# Pairing a minibinder with a β-strand of dihydroneopterin aldolase

A β-strand offers a row of backbone hydrogen-bonding groups, but one backbone looks much like another, so recognition must also involve side chains. At this site on dihydroneopterin aldolase from Azospirillaceae, they pose a mixed problem: valines and an isoleucine lie among glutamates and an arginine, next to a loop bearing a phenylalanine. A partner has to cover the nonpolar groups without stranding the charges.

Target sequence: MPPMMTQPSPLGLENNTPPAPRPRGSARVVDLVIDALIGIYDHELTRPQRLRINLDLTSLPDSLPLDPAQIATQVTEHIQSRHTNLLESLAERLATLLLTDQRVASVMVRLEKPDAFQECEAVGVEIVRLK

Starting minibinder, 85 residues: MSEKIEKKLKKLLKAYYKKELGLEVDSVELDVFNDPDTFKEYVIISVYVDNRKGGDRTTLILKILLDNDSSDFELIRKVMKALKQ

This is the structural model for those sequences.
């Protein structure tokens, strides 16, 4: 079978011109709340706690758009598949996971435990990582 | 917030992170927030850890309710309780 050769078409630009490259975009996951096993102490090992998740991702120039719903699903499945000892470690794992996508240039991951004791509305961590 | 309690909290947070987590704290910042909708007063404590690159950051954030009976020692107790969550 002979090798396939693609020949460019010299036709008019309006119909055959590829779209202009998109500017750098972003995707946000805002106040995603899931149940997760978090912590290293006895009372934390067997009781799920609410985890509030905020993500802000930027994409590289000219990349396809990021889908926040797909990102939220991916993150939820990652968190709920295992126990997490420390919020800091979880935030690092999420940033690493999200940065494996070639489109992603940067991530901000903020994790909060909103059911902390009555005198604290949030205990949390925020990280920013660049590719 | 008094300079004395701020120094105490910074020292306590640095020691906790090094001993319990093996992490070096770069700085700790404390801000007071008054919620205009609920009239509740909070201290926001931001702990910056391992600022190795200009764009890479790690921040621990605590939002602690200040009630009418909050003394310096009570604030320290609330912070330690939050860290042990």

The binder lays its third strand along the target from Glu119 to Val128, while its second helix and C-terminal tail rest on the target's Phe117. Each mutant is made from the best design so far, the incumbent, and compared with it. All structures and binding effects here are a model's plausible guesses, not measurements.

## 1. Mutant T59I/K63R

With T59I/K63R, predicted target binding is diminished. Both positions lie on the binder's third strand, where Thr59 pairs with the backbone of the target's Glu126, and Lys63 with that of Glu121 and Ala122. Such bonds should in principle survive a change of side chain, yet the mutant cannot be placed with confidence, and the cause is unclear.

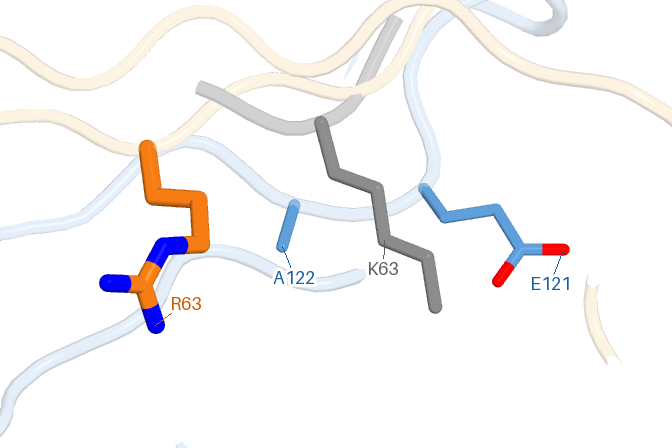
K63R near the target's Glu121 and Ala122, with the mutant laid onto the earlier pose, the old side chain gray, the new one orange and target residues blue. These views use one predicted model apiece and draw its polar contacts as dashes; the text counts only contacts that most of the models share.

## 2. Mutant K78R/K84V

Model output for K78R/K84V: impaired binding to the target. In the incumbent's second helix, Lys78 rests against the target's Glu119, while Lys84 only grazes its Tyr41. Arginine keeps a positive charge beside the glutamate, and valine removes a peripheral one. No reliable complex emerges to show which change matters.

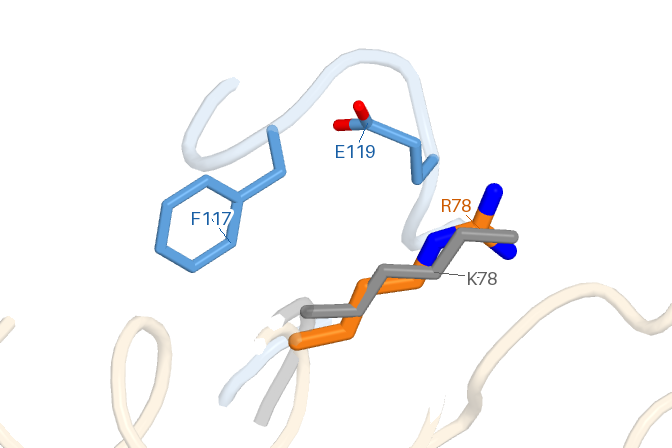
K78R with the target's Phe117 and Glu119.

## 3. Mutant I61S/L65R

Should the binder carry I61S/L65R, its affinity is expected to fall. Its Ile61 and Leu65 pair with the backbone of the target's Gly124 and Glu119, respectively, and Leu65 also leans on that glutamate. Arginine might seem a natural partner for the acid, but the docking becomes uncertain. Replacing two hydrophobic strand residues with polar ones may weaken the strand itself.

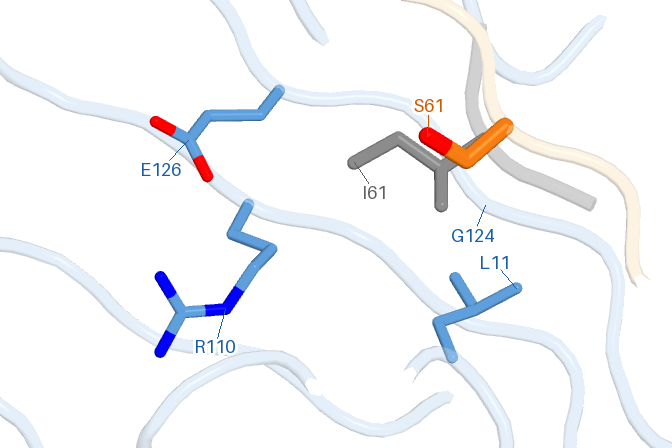
I61S with the target's Leu11, Arg110, Gly124 and Glu126.

## 4. Mutant I61V/K78R

Mutant I61V/K78R shows reduced target binding in the prediction. Valine keeps the β-branching of the binder's Ile61, opposite the target's Gly124, and arginine keeps the charge of its Lys78, beside the target's Glu119. Even so, no dependable pose results. Both mutants containing K78R have lost ground, but neither tests it alone.

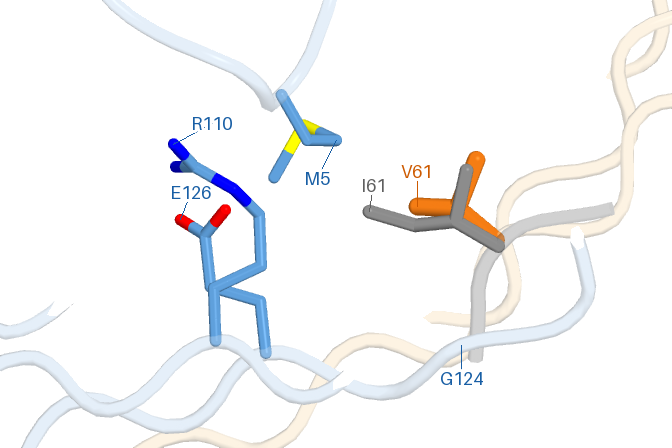
I61V with the target's Met5, Arg110, Gly124 and Glu126.

## 5. Mutant K78Q/A82M

For K78Q/A82M, the model returns weaker binding. Glutamine removes the binder's positive charge next to the target's Glu119. One helical turn later, methionine puts a long side chain where the small Ala82 meets the target's Phe117. Lost attraction or crowding could be responsible, though the modelled complex is too uncertain to tell.

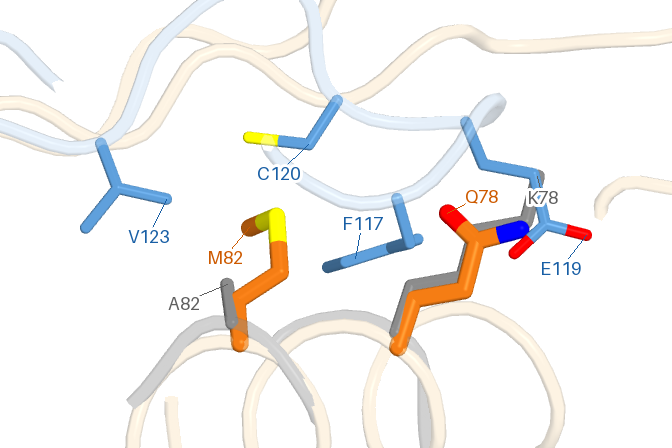
A82M and K78Q near the target's Phe117, Glu119, Cys120 and Val123, with the mutant laid onto the earlier pose.

## 6. Mutant Y42H/A82P

If the binder takes Y42H/A82P, its predicted affinity drops. Tyr42, on its second strand, both hydrogen-bonds to and lies against the target's Glu121, and histidine has a shorter reach. Proline, which lacks an amide hydrogen, may distort the helix where the binder's Ala82 touches the target's Phe117. The mutant finds no well-defined position.

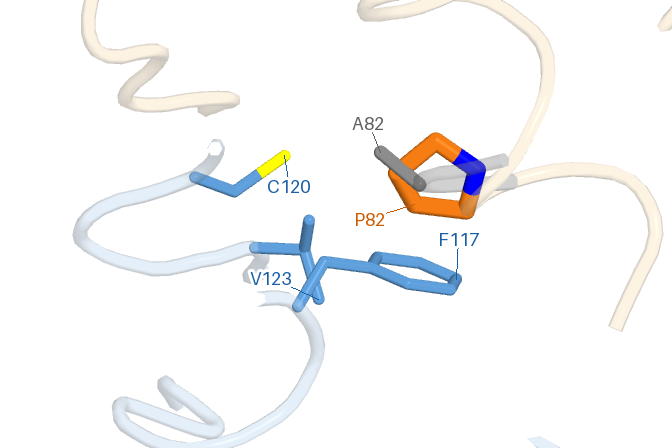
A82P with the target's Phe117, Cys120 and Val123.

## 7. Mutant K81W/Q85W

With K81W/Q85W, computed target binding declines. The binder's Lys81, in the helix, and Gln85, at the chain's end, both lie against the target's Phe117. Tryptophans could in principle stack on that ring, but no trustworthy arrangement appears. Two rigid indoles may fit less readily than the flexible chains they replace.

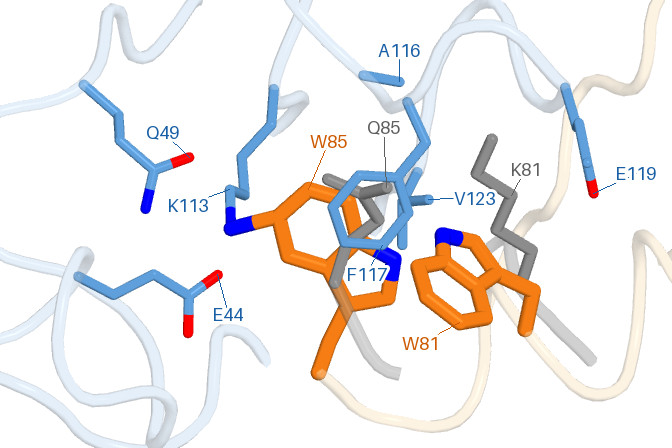
Q85W and K81W with target residues including Lys113, Ala116, Phe117 and Glu119.

## 8. Mutant G55I/K81P

The model's verdict on G55I/K81P is impaired binding. The binder's Gly55 sits in the loop before the third strand and just brushes the target's Val128 and Leu130. Isoleucine offers more nonpolar surface but restricts the backbone, while proline removes the lysine lying on the target's Phe117 and may kink the helix. These remain conjectures, as the pose is unresolved.

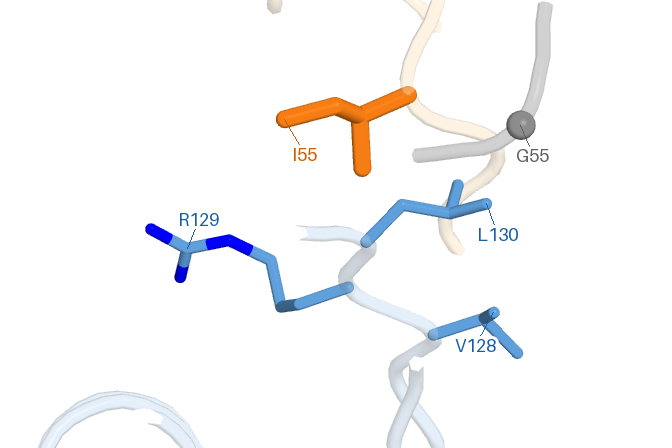
G55I with the target's Val128, Arg129 and Leu130.

## 9. Mutant T59S/L60A

Should the binder carry T59S/L60A, its affinity is predicted to decrease. Its Thr59 pairs with the backbone of the target's Glu126, and Leu60 lightly touches the target's Glu88, Gly124 and Val125. Both replacements are smaller and less inclined to form a strand, which may be why the model cannot settle on a complex.

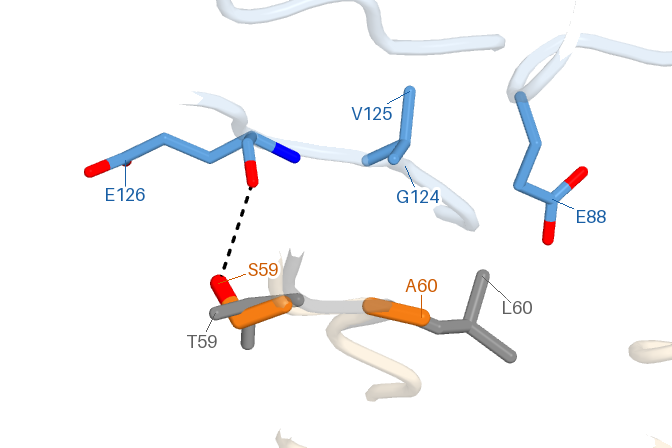
T59S and L60A with the target's Glu88, Gly124, Val125 and Glu126.

## 10. Mutant D56L/L62V

In mutant D56L/L62V, modelled target binding is weakened. The binder's loop residue Asp56 lies against the target's Arg129 and hydrogen-bonds to the backbone of Leu130, and a leucine side chain can supply neither the charge nor the bond. Valine also shortens the binder's Leu62, which covers the target's Val123. With the docking in doubt, the two costs cannot be separated.

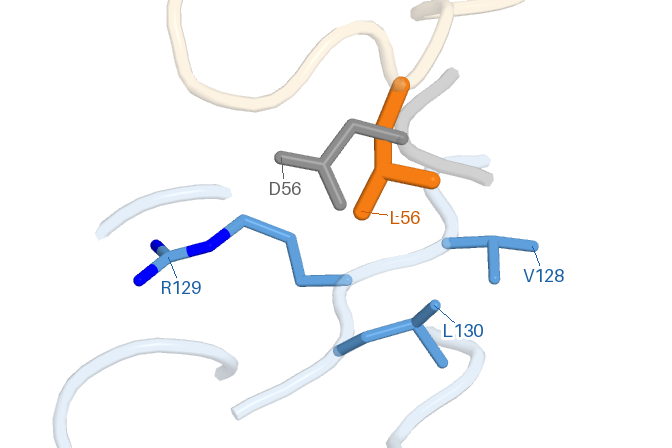
D56L with the target's Val128, Arg129 and Leu130.

## 11. Mutant T58R/K81F

Model output for T58R/K81F: poorer binding. On the third strand, the binder's Thr58 touches the target's Ile127 and hydrogen-bonds to Arg129, so an arginine here could bring like charges together. Phenylalanine at binder position 81 offers the target's Phe117 an aromatic partner at the price of a charge. The pair yields no credible pose.

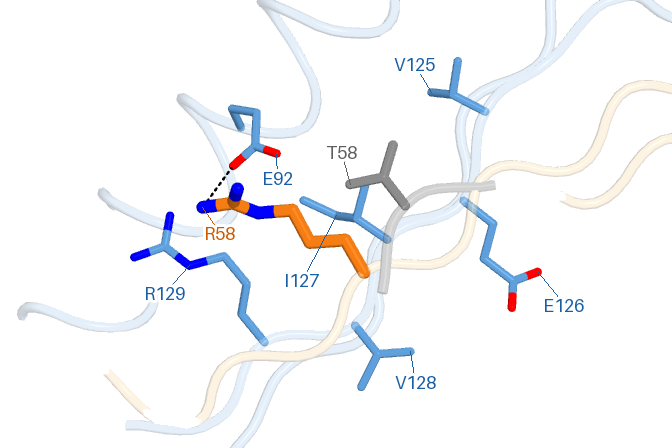
T58R with target residues including Glu92, Ile127 and Arg129.

## 12. Mutant R57Y/I64H

Given R57Y/I64H, the binder is expected to lose affinity. Its Arg57 pairs with and rests on the target's Val128, and bonds through its backbone to Arg129. Further along the strand, its Ile64 meets the target's Cys120, a largely nonpolar contact that histidine may suit less well. The placement is too unsure to confirm this.

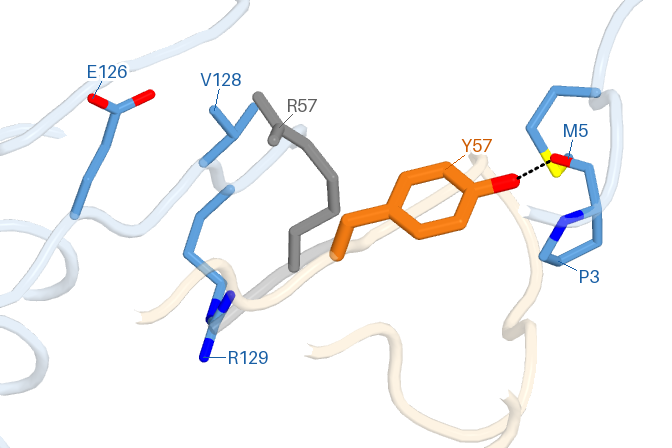
R57Y with target residues including Glu126, Val128 and Arg129.

## 13. Mutant D56I/K63H

With D56I/K63H, predicted target binding is lowered, and no firm pose is found. Isoleucine, like leucine before it, cannot reproduce the polar contact of the binder's Asp56 with the target's Leu130 backbone. Histidine largely removes the charge of the binder's Lys63, which pairs with the target's Glu121 and Ala122 in an acidic neighbourhood. Either loss could matter.

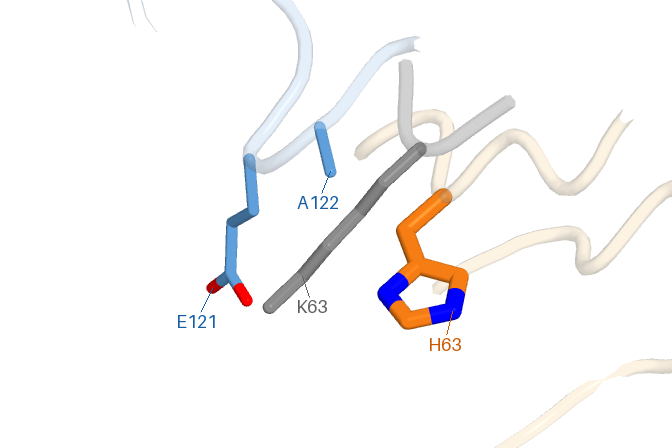
K63H with the target's Glu121 and Ala122.

## 14. Mutant S46R/L65Y

For S46R/L65Y, the model returns greatly improved binding. Binder position 46, on the second strand, makes no lasting target contact as serine or arginine. Tyr65 does what the leucine did, pairing with the backbone of the target's Glu119 and lying against that residue. The changes appear mid-strand: the binder's Ile61 gains a backbone bond to the target's Val123 and packing against Val123 and Gly124, while its Lys63 loses the backbone bond to Ala122.

Tyrosine favors β-strands and offers a broad face, so it may steady the end of the pairing, although the credit cannot be divided between the mutations. Both are carried forward in the new incumbent.

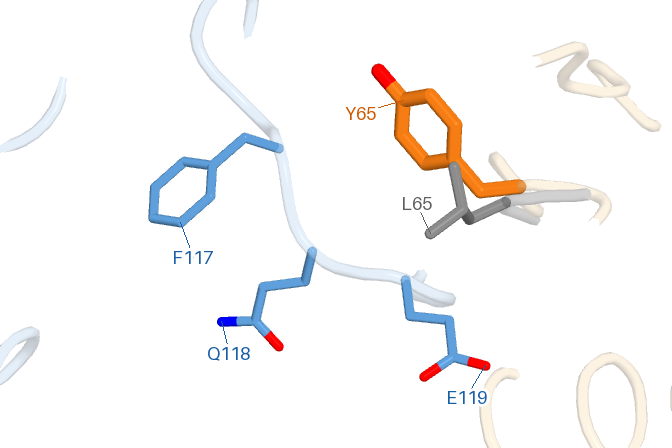
L65Y near the target's Phe117, Gln118 and Glu119, with the old binder laid onto the new pose.

## 15. Mutant D35S/E74D

Should the binder also carry D35S/E74D, its affinity is predicted to rise sharply. Neither position 35, on its first strand, nor 74, in its second helix, holds a steady contact with the target before or after. Nevertheless the binder shifts. Its Tyr42 settles against the target's Glu121, its Ile61 gives up packing and backbone bonding with Val123 and meets Arg110, and its Leu62 moves from Ala122 onto Val123.

One fewer negative charge may help near an acidic site, but the contacts do not explain how these mutations act. Both are kept, and this mutant becomes the incumbent.

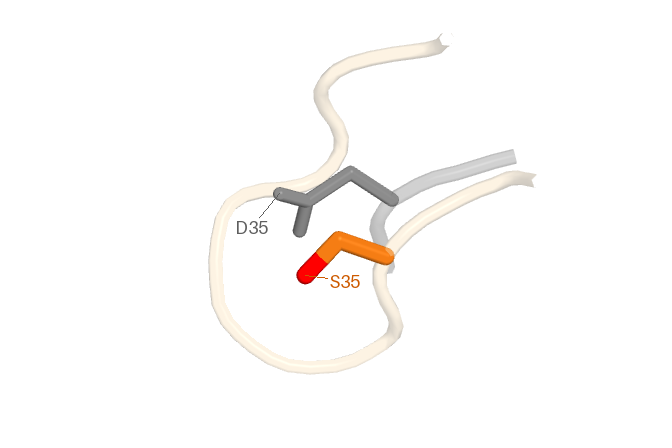
D35S, with the old binder laid onto the new pose and no target residue near enough to draw.

## 16. Mutant D56Y/A82Y

In mutant D56Y/A82Y, computed target binding is diminished. The binder's Tyr56 stays against the target's Arg129 and now touches and hydrogen-bonds to Glu92, but the aspartate's bond to the Leu130 backbone is gone. Its Tyr82 reaches the target's Val123 as well as Phe117. Meanwhile the binder's Arg57 and Thr58 lose their hydrogen bonds to Arg129, and its Gln85 leaves the target's Ala116. The new contacts apparently fail to repay the loss of this polar network.

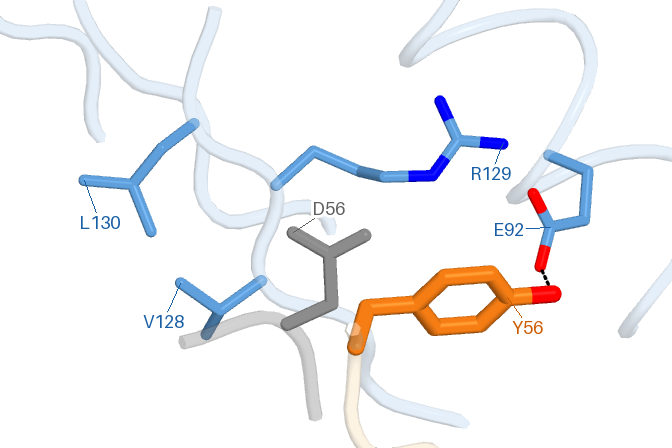
D56Y with the target's Glu92, Val128, Arg129 and Leu130.

## 17. Mutant D37K/A82R

The model's verdict on D37K/A82R is impaired binding. Binder position 37, in a loop, has no stable target contact in either form. Arg82 keeps the alanine's contact with the target's Phe117 and adds Cys120, but its neighbours in the helix let go: Arg77 loses a salt bridge to the target's Glu119, Lys78 its packing on that residue, and Lys81 its packing on Phe117. A long side chain at 82 may prop the helix away from the target loop.

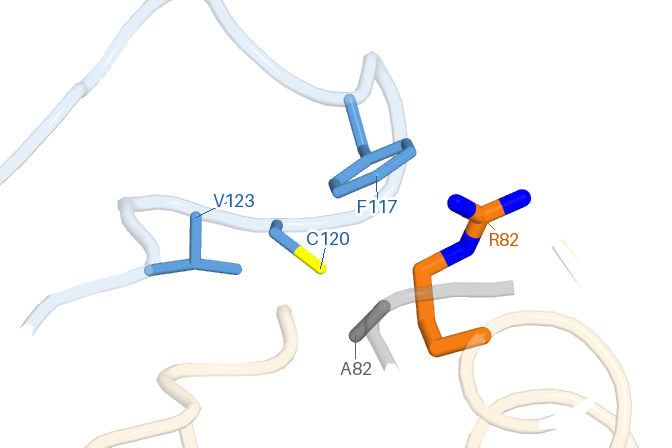
A82R with the target's Phe117, Cys120 and Val123.

## 18. Mutant T59I/A82R

If the binder takes T59I/A82R, its affinity is expected to fall steeply. Isoleucine removes the hydroxyl of its Thr59, opposite the target's Glu126, and arginine again replaces the alanine against the target's Phe117. No convincing pose remains. Each mutation has already appeared in a losing pair, which casts suspicion on both without isolating either.

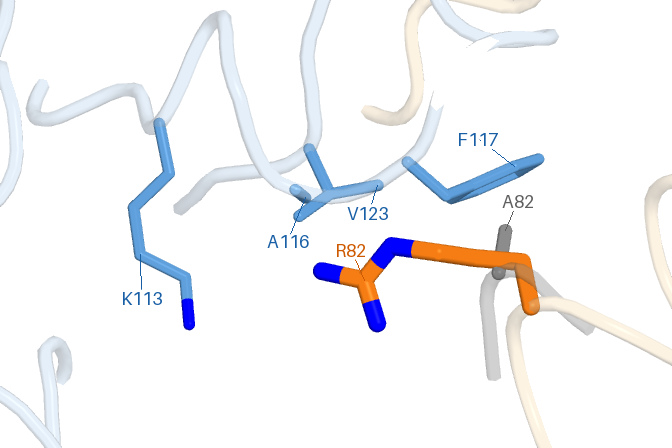
A82R near the target's Lys113, Ala116, Phe117 and Val123, with the mutant laid onto the earlier pose.

## 19. Mutant A82R/Q85F

With A82R/Q85F, predicted target binding is severely reduced. The binder shifts, and its Arg82 abandons the target's Phe117 to touch Cys120 and Glu121 and hydrogen-bond to the Ala122 backbone. Its Gln85 had rested on the target's Ala116 and Phe117, with a backbone bond to Lys113, whereas Phe85 holds no steady contact. The binder's Tyr42 and Ile61 also leave the target's Glu121 and Arg110. Its Lys63 escapes the like charge of the target's Arg52, but that relief seems small beside the lost grip on the loop.

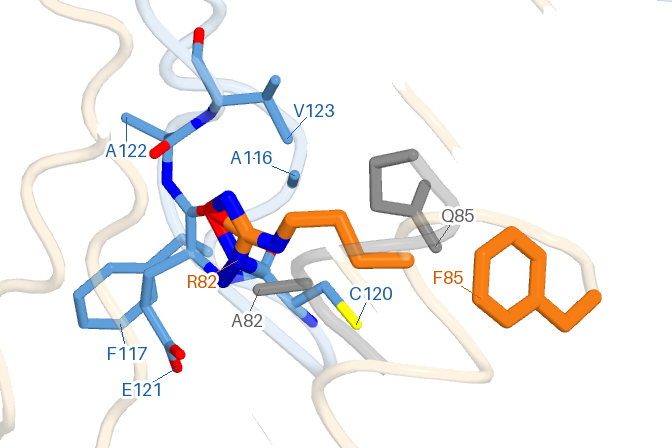
A82R and Q85F with target residues including Ala116, Phe117, Cys120, Glu121 and Ala122.

## What the site asks of a binder

The best design is mutant 15, which carries D35S/S46R/L65Y/E74D. It has a confidently modelled interface and is predicted to bind far better than the start.

Final sequence: MSEKIEKKLKKLLKAYYKKELGLEVDSVELDVFNSPDTFKEYVIIRVYVDNRKGGDRTTLILKIYLDNDSSDFDLIRKVMKALKQ

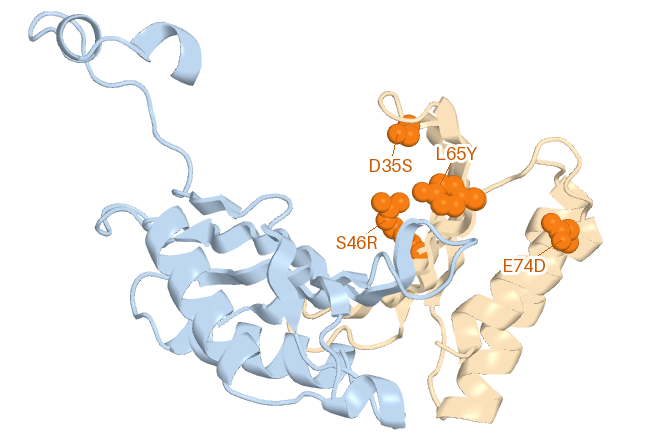
The final complex, with the target pale blue, the binder pale orange and the side chains that differ from the start as orange spheres.

The predictions favor a continuous strand whose backbone, at binder positions 57, 59, 61, 63 and 65, pairs with the target from Val128 back to Glu119. Its middle suits hydrophobic side chains: Leu60 on the target's Val125, Ile61 on Arg110 and Gly124, and Leu62 on Val123. One end suits the small polar Asp56 and Thr58, which bond to the target's Leu130 and Arg129. At the other, the aromatic Tyr65 covers the target's Glu119 to Glu121, with the binder's Tyr42 also on Glu121.

Positive side chains are favored opposite the glutamates. The binder's Lys63 forms a salt bridge to the target's Glu112, despite the nearby Arg52, while its Arg77 and Lys81 bridge to Glu119 and its Lys78 packs there. The target's Phe117 appears best served by a small Ala82 between the flexible Lys81 and Gln85.

The predictions disfavor bulk at binder position 82, aromatic rings at 81 and 85, proline in the helix, loss of the aspartate at 56, and shorter side chains in mid-strand. Since every mutation came paired with another, these preferences are inferences. Positions away from the interface also deserve attention, as three of the four retained mutations make no steady contact with the target.